The starting design is an 85-residue minibinder aimed at a glutathione S-transferase from Chloroflexota. It pairs two strands with target strands and lays a helix against the hydrophobic surface beside them. All structures and binding effects here are computed by a structure prediction model, not measured in a laboratory.

Target: MGEYRPASLAVEGFIHASLPGQVLGVANRFYAGRQDLLLLWIDPQRLRPTIRYELADGDLFPHLYGALNLEAVLAVVSFQPDADGIFRRLPPGA

Starting binder: SRRYRYVDKYGNIRYLTESELYAILRAAAKKEAEEAKEAKKKKGSSSSSSDFKPIYIAAASAPEFYFYNKNGGPYFAAIIPYKLQ

Co-folded model of the target and the binder:
């Protein structure tokens, strides 16, 4: 059925996800200034793949060991930086 | 039959079918794969997974309940590079 399988799943064995408090730091670290981003809000209680919290960059991040089943997606939001290219606002999912 | 809430860059809300959401995510996966290839060429090194990651991040400006379910567990987020054609 419908699922999301990014290249990272094939290459690394898992999909990278974030807790809400981790989103802006990662956007600014890896995607500063980009205007072509979407943010998916995901309900982990609906996820079918195994979730493992693993250390990366000094923090524990949720990794999804398997494809993202679409039933777990709560919302899709355009994710835009401020005019200076810095992400400061986390758009709500609901 | 299921409707997925989509909010565009202007704040407009519309609802997608599962088929439409799947098409968006399939295109995003293709884009991610293309960007990973370009990043690999530029660096010439295989040591960095950070060039390849979809994204993780911090600091909500909204009330806590927008980001946590009623049992206190957080929702997750995935940042997906996507360019509409």

Binder residues 5–7 run alongside target V76–S78, and binder residues 76–82 follow target D36–I42, with binder F76 nestled in a largely hydrophobic pocket. Every edit below is to the binder and is made on the current lead, the best design so far.

What does A59G do to a loop alanine with no lasting hold on the target? Predicted affinity rises, and this variant becomes the current lead. G59 makes no lasting contact either, but binder I55 gains a backbone hydrogen bond to target L55, and binder P54 and A62 reach target H63 and Y53. Glycine's flexibility may let the loop settle differently.

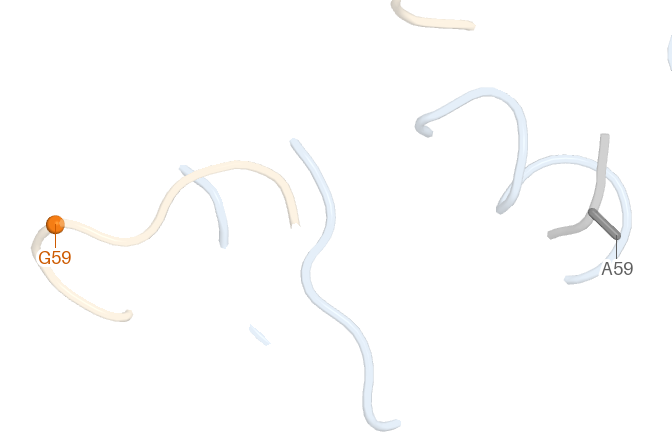
A59G, with the old binder laid onto the new pose and no target residue near enough to draw; close-ups show old side chains gray, new ones orange and target residues blue. In every panel, a dashed line is a polar contact in that particular model; the description keeps to bonds found in a majority of the models.

How does E35W/Y82L fare? E35 forms a salt bridge with target R34 but sits near the like-charged D36, while Y82 touches target L38 and bonds to the backbone of D36. Predicted affinity holds level, so neither edit is kept. The pose shifts, W35 rests against target Y31, R34 and L37, and L82 retains the tyrosine's contacts. New packing may simply offset lost salt bridges.

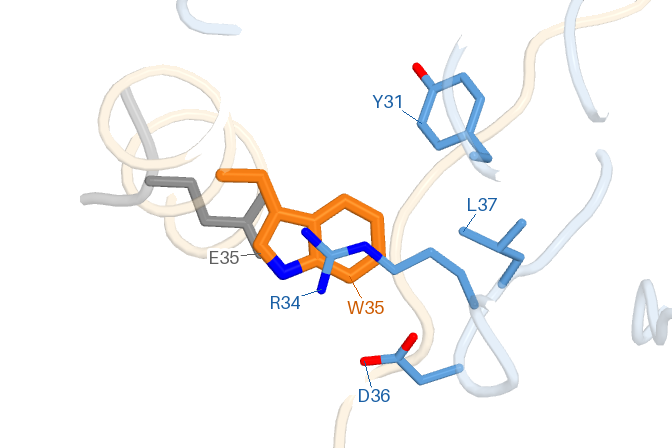
E35W beside target Y31, R34, D36 and L37.

What about Y4W, where the tyrosine lies against target L70 and V73 and hydrogen-bonds to the L70 backbone? The variant is predicted to bind more tightly and becomes the current lead. W4 keeps those contacts and adds a hydrogen bond to the backbone of target V73. A broad ring with a hydrogen-bond donor seems to suit this mix of hydrophobic side chains and accessible backbone.

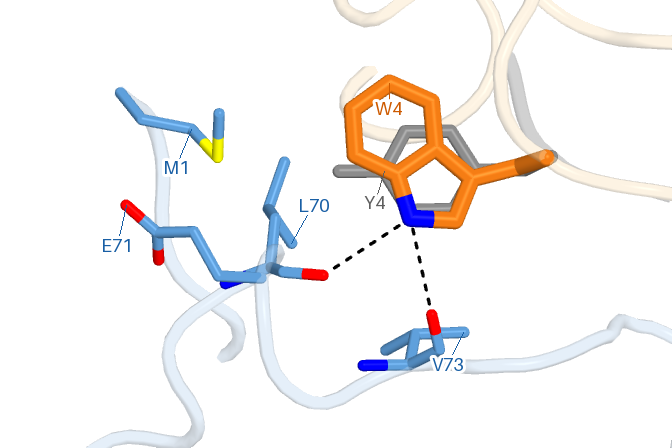
Y4W with target M1, L70, E71 and V73.

What follows from A33V/A60S/A77L? A33 grazes target A7, A60 has no regular partner, and A77 bonds to the backbone of target S18 while touching L39 and W41. Predicted affinity falls sharply, and the variant is dropped. L77 additionally reaches target P20, but the pose shifts and the binder's long helix loses contacts with target G2, Y4 and V73. That displacement may be the cost, though no single edit can be blamed.

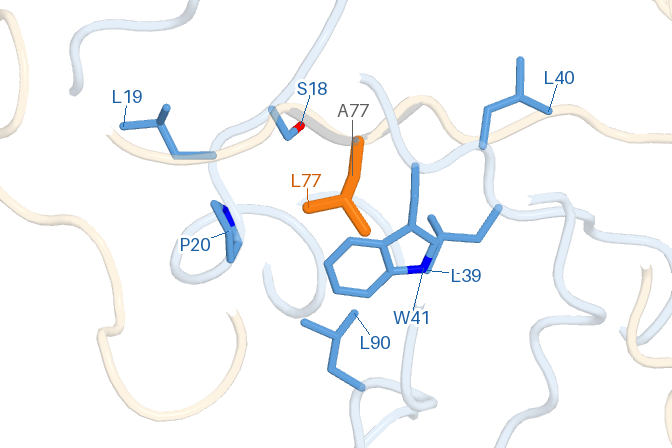
A77L among target S18, P20, L39 and W41.

And A77I alone, at that same alanine beside target S18, L39 and W41? Predicted affinity is essentially unchanged, so alanine stays. I77 adds target P20, V23 and L90, while binder I79 loses target F79. The site evidently has room for more bulk, but filling it brings no clear reward.

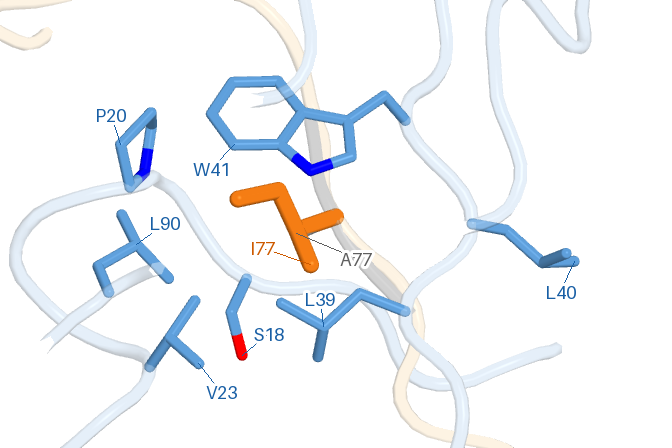
I77 from A77I, near target P20, V23, L39, W41 and L90.

How does the design respond to K31R/A78E? K31 forms a salt bridge with target D36, close to the positive R34, and A78 meets target L40 through both backbone and side chain. The variant is predicted to bind far more weakly and is discarded. Both new residues keep the old contacts. The likelier culprit is E78, which puts a charge against a leucine, where shedding water is costly.

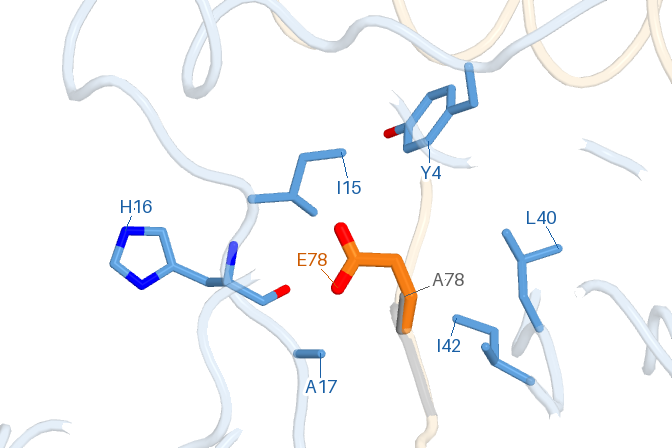
A78E facing target I15, A17, L40 and I42.

What happens with I24F/L25I/A60L? I24 brushes target L38, L25 sits against target Y4 and L40, and A60 makes no consistent contact. Predicted affinity drops steeply, and the edits are abandoned. The model cannot place this binder reliably, so its contacts are unknown. Reshaping two adjacent helix residues might spoil the fit, but that is conjecture.

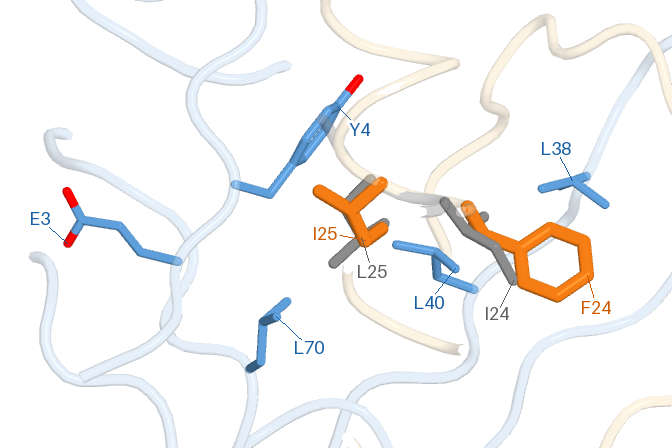
L25I and I24F near target Y4, L38, L40 and L70.

What is the effect of A33P/Y56F, given that A33 only skims target A7 and Y56 has no stable partner? A large fall in predicted affinity rules the pair out. P33 presses against target A7, but the pose moves and binder A78 loses its side-chain contact with target L40. Proline lacks the backbone hydrogen that a helix needs, so distortion is plausible, although Y56F could contribute.

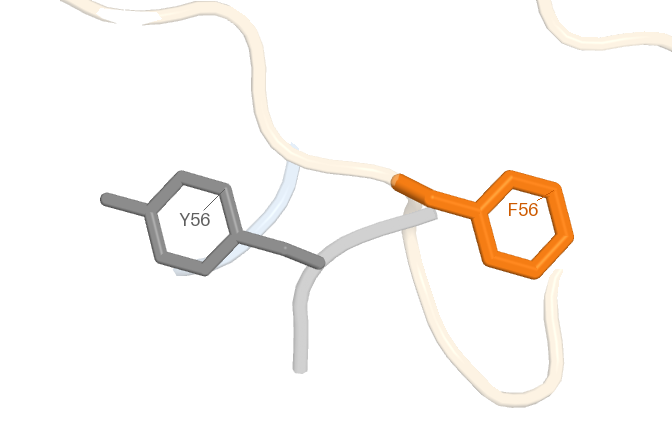
Y56F, with the old binder overlaid on the new pose and no target residue in drawing range.

Where does E18D/I24L/L84F lead? E18 lightly touches target G2 and L70, as I24 does target L38 and L84 target Q35. This variant is predicted to bind much more weakly and is set aside. Its placement is too uncertain to yield contacts, and the faint original ones do not explain the loss.

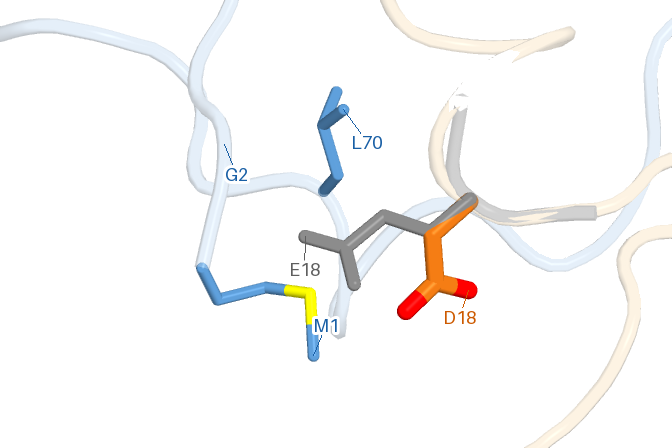
E18D beside target M1, G2 and L70.

What comes of I57D/S61D/F76H? The two loop residues have no regular partners, whereas F76 touches a pocket including target L19, I42, P44, L47, Y53 and L64. Predicted affinity stays about the same, and the current lead stands. H76 touches less of the pocket but keeps the backbone bond to target I42 and gains a hydrogen bond to Y53, which may compensate. D57 just reaches target L24 and R88.

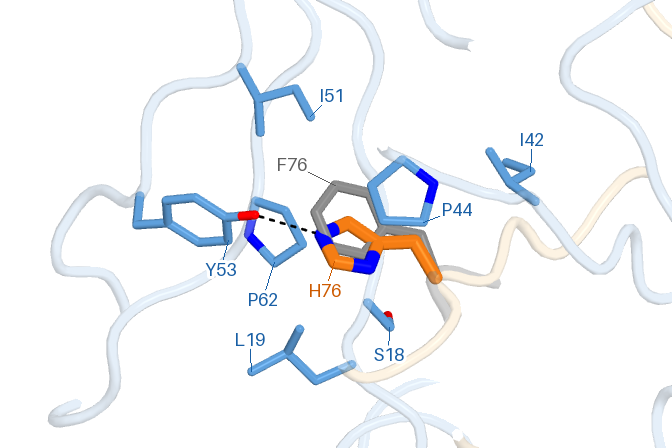
F76H amid target L19, I42, P44, Y53 and P62.

Does K53S matter, at a loop lysine with no sustained target contact? Predicted affinity hardly moves, and the edit is not kept. S53 touches target L24, apparently too small a contact to count.

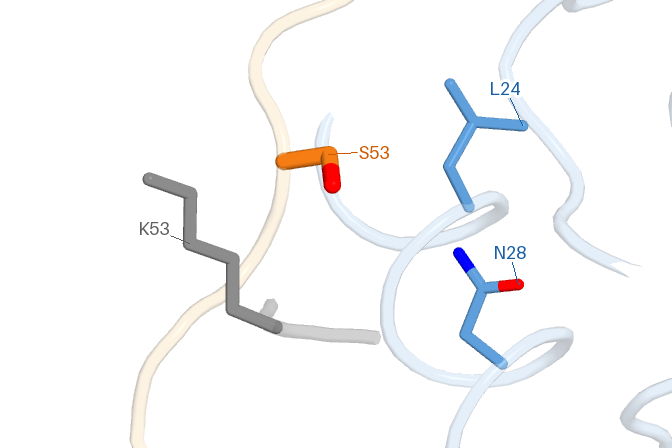
K53S near target L24 and N28, with the old binder superimposed on the new pose.

How does Y66R/A78V compare? Y66 grazes target Y53, and A78 lies against target L40, paired with its backbone. Predicted affinity rises, and both edits join the current lead. R66 finds no lasting partner, while V78 keeps target L40 and adds A17. Valine favors strands and is hydrophobic, so it plausibly suits this spot where glutamate may not, though its effect is not isolated.

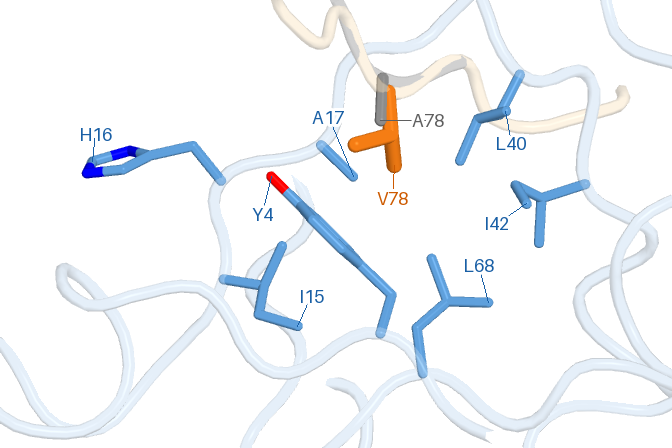
A78V with target I15, A17, L40 and I42.

What does R5P/E18R/G73V bring? R5 touches target A75 and bonds to the backbones of V76 and G93, E18 brushes target L70, and G73 has no steady partner. The variant is predicted to bind more tightly, and all three edits are carried forward. P5 loses only the bond to target G93. R18 lies along target L70, hydrogen-bonds to the M1 backbone and forms a salt bridge with E71. Binder V73 meets target Q45, and nearby binder N69 engages target D43. These additions may share the credit.

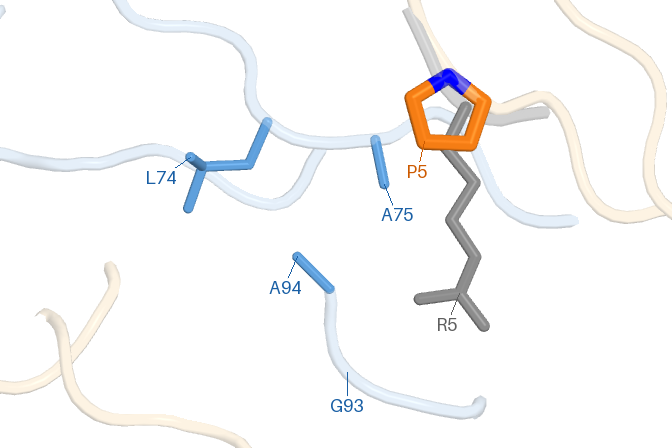
R5P beside target L74, A75, G93 and A94.

What if N69E replaces the asparagine that hydrogen-bonds to target D43 and Q45? There is no real change in predicted affinity, so asparagine remains. E69 loses both bonds, perhaps repelled by target D43. Binder F65 and Y68 take over from F67 at target P20, suggesting that this segment has alternative ways to sit.

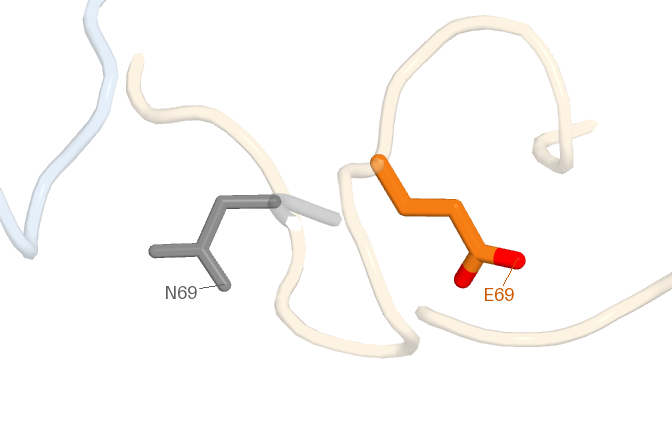
N69E, with the old binder laid over the new pose and no target residue close enough to show.

How about R18Q/I80V/L84V? R18 engages target M1, L70 and E71, I80 touches target Y4, L38 and L40, and L84 meets target Q35 and D36. The variant is predicted to bind about as well as the current lead, which stays. Q18 gives up the salt bridge and hydrogen bond, V80 keeps its partners, and V84 retains only target D36. The arginine's polar bonds therefore seem dispensable here.

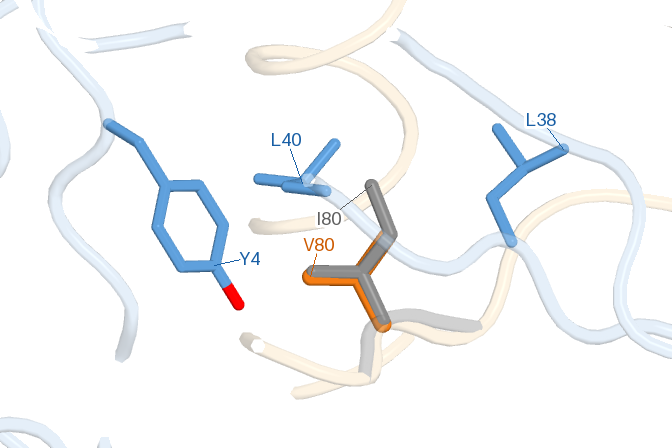
I80V against target Y4, L38 and L40.

What changes with K31R/E32D/E35N? K31 and E35 form salt bridges with target D36 and R34 respectively, and E32 touches target P6 and bonds to the backbones of A7 and S8. Predicted affinity is much the same, and nothing is adopted. R31 keeps its bridge, D32 holds only target A7, and N35 loses both the bridge and a nearby like charge, which may cancel. Arginine's tolerance here strengthens the suspicion against A78E.

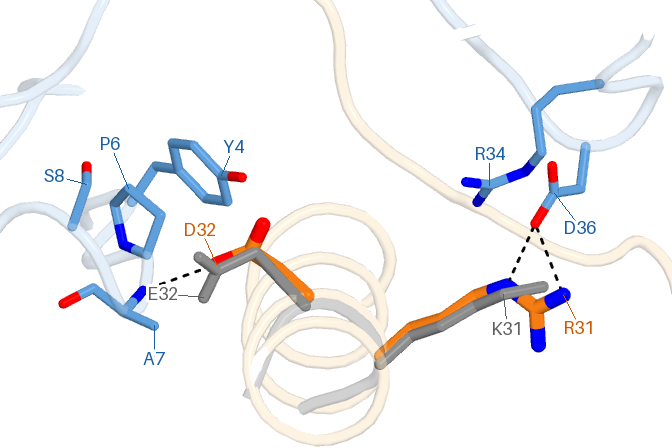
E32D and K31R near target A7, S8, R34 and D36.

What results from Y6F/Y22R/P74I? Y6 rests on target L38 and V76, Y22 touches target G2, and P74 skims target P20 and P44. Predicted affinity neither rises nor falls appreciably, so the current lead is retained. F6 keeps both partners, suggesting that the hydroxyl matters little. R22 adds a bond to the backbone of target M1 and I74 leans on target P20, but binder W4 loses its bond to target L70.

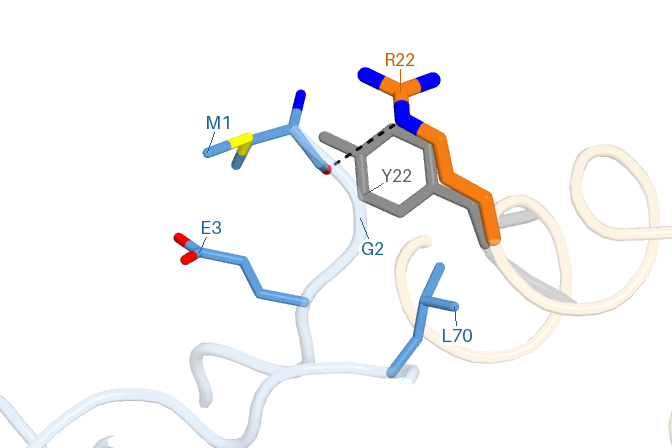
Y22R with target M1, G2, E3 and L70.

The best design overall carries Y4W/R5P/E18R/A59G/Y66R/G73V/A78V. It is predicted to bind far more tightly than the start, with a confidently modelled interface.

Final binder: SRRWPYVDKYGNIRYLTRSELYAILRAAAKKEAEEAKEAKKKKGSSSSSSDFKPIYIAGASAPEFRFYNKNGVPYFAVIIPYKLQ

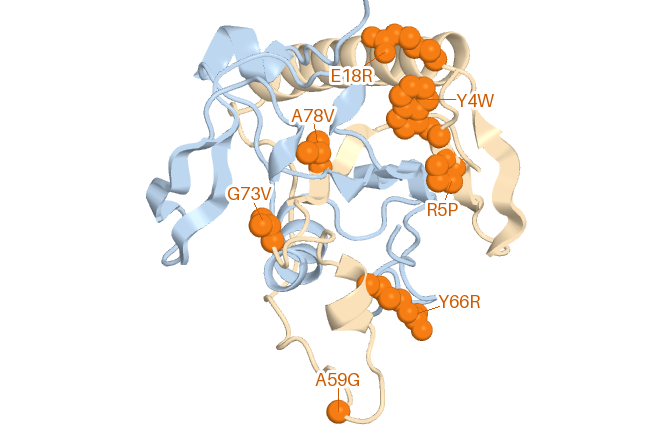
The final complex, with the target pale blue, the binder pale orange and side chains that differ from the start as orange spheres.

For this target, the predictions favor two paired strands with mostly hydrophobic side chains. On the first, they favor tryptophan at binder position 4, against target L70 and V73, and accept either tyrosine or phenylalanine at 6. On the second, the best design has a ring at 76 in the pocket around target Y53, alanine at 77, and branched hydrophobic residues at 78–80, over target A17, L37, L38 and L40. Binder L21 and L25 cover the neighboring hydrophobic surface, and glycine is favored at loop position 59. The salt bridges from binder positions 18 and 35 appear negotiable.

The predictions argue for caution with a charge at binder position 78, proline inside the long helix, and changes at 24 and 25, although each warning rests on combined edits. Extra contacts alone, as with isoleucine at 77, need not raise predicted affinity.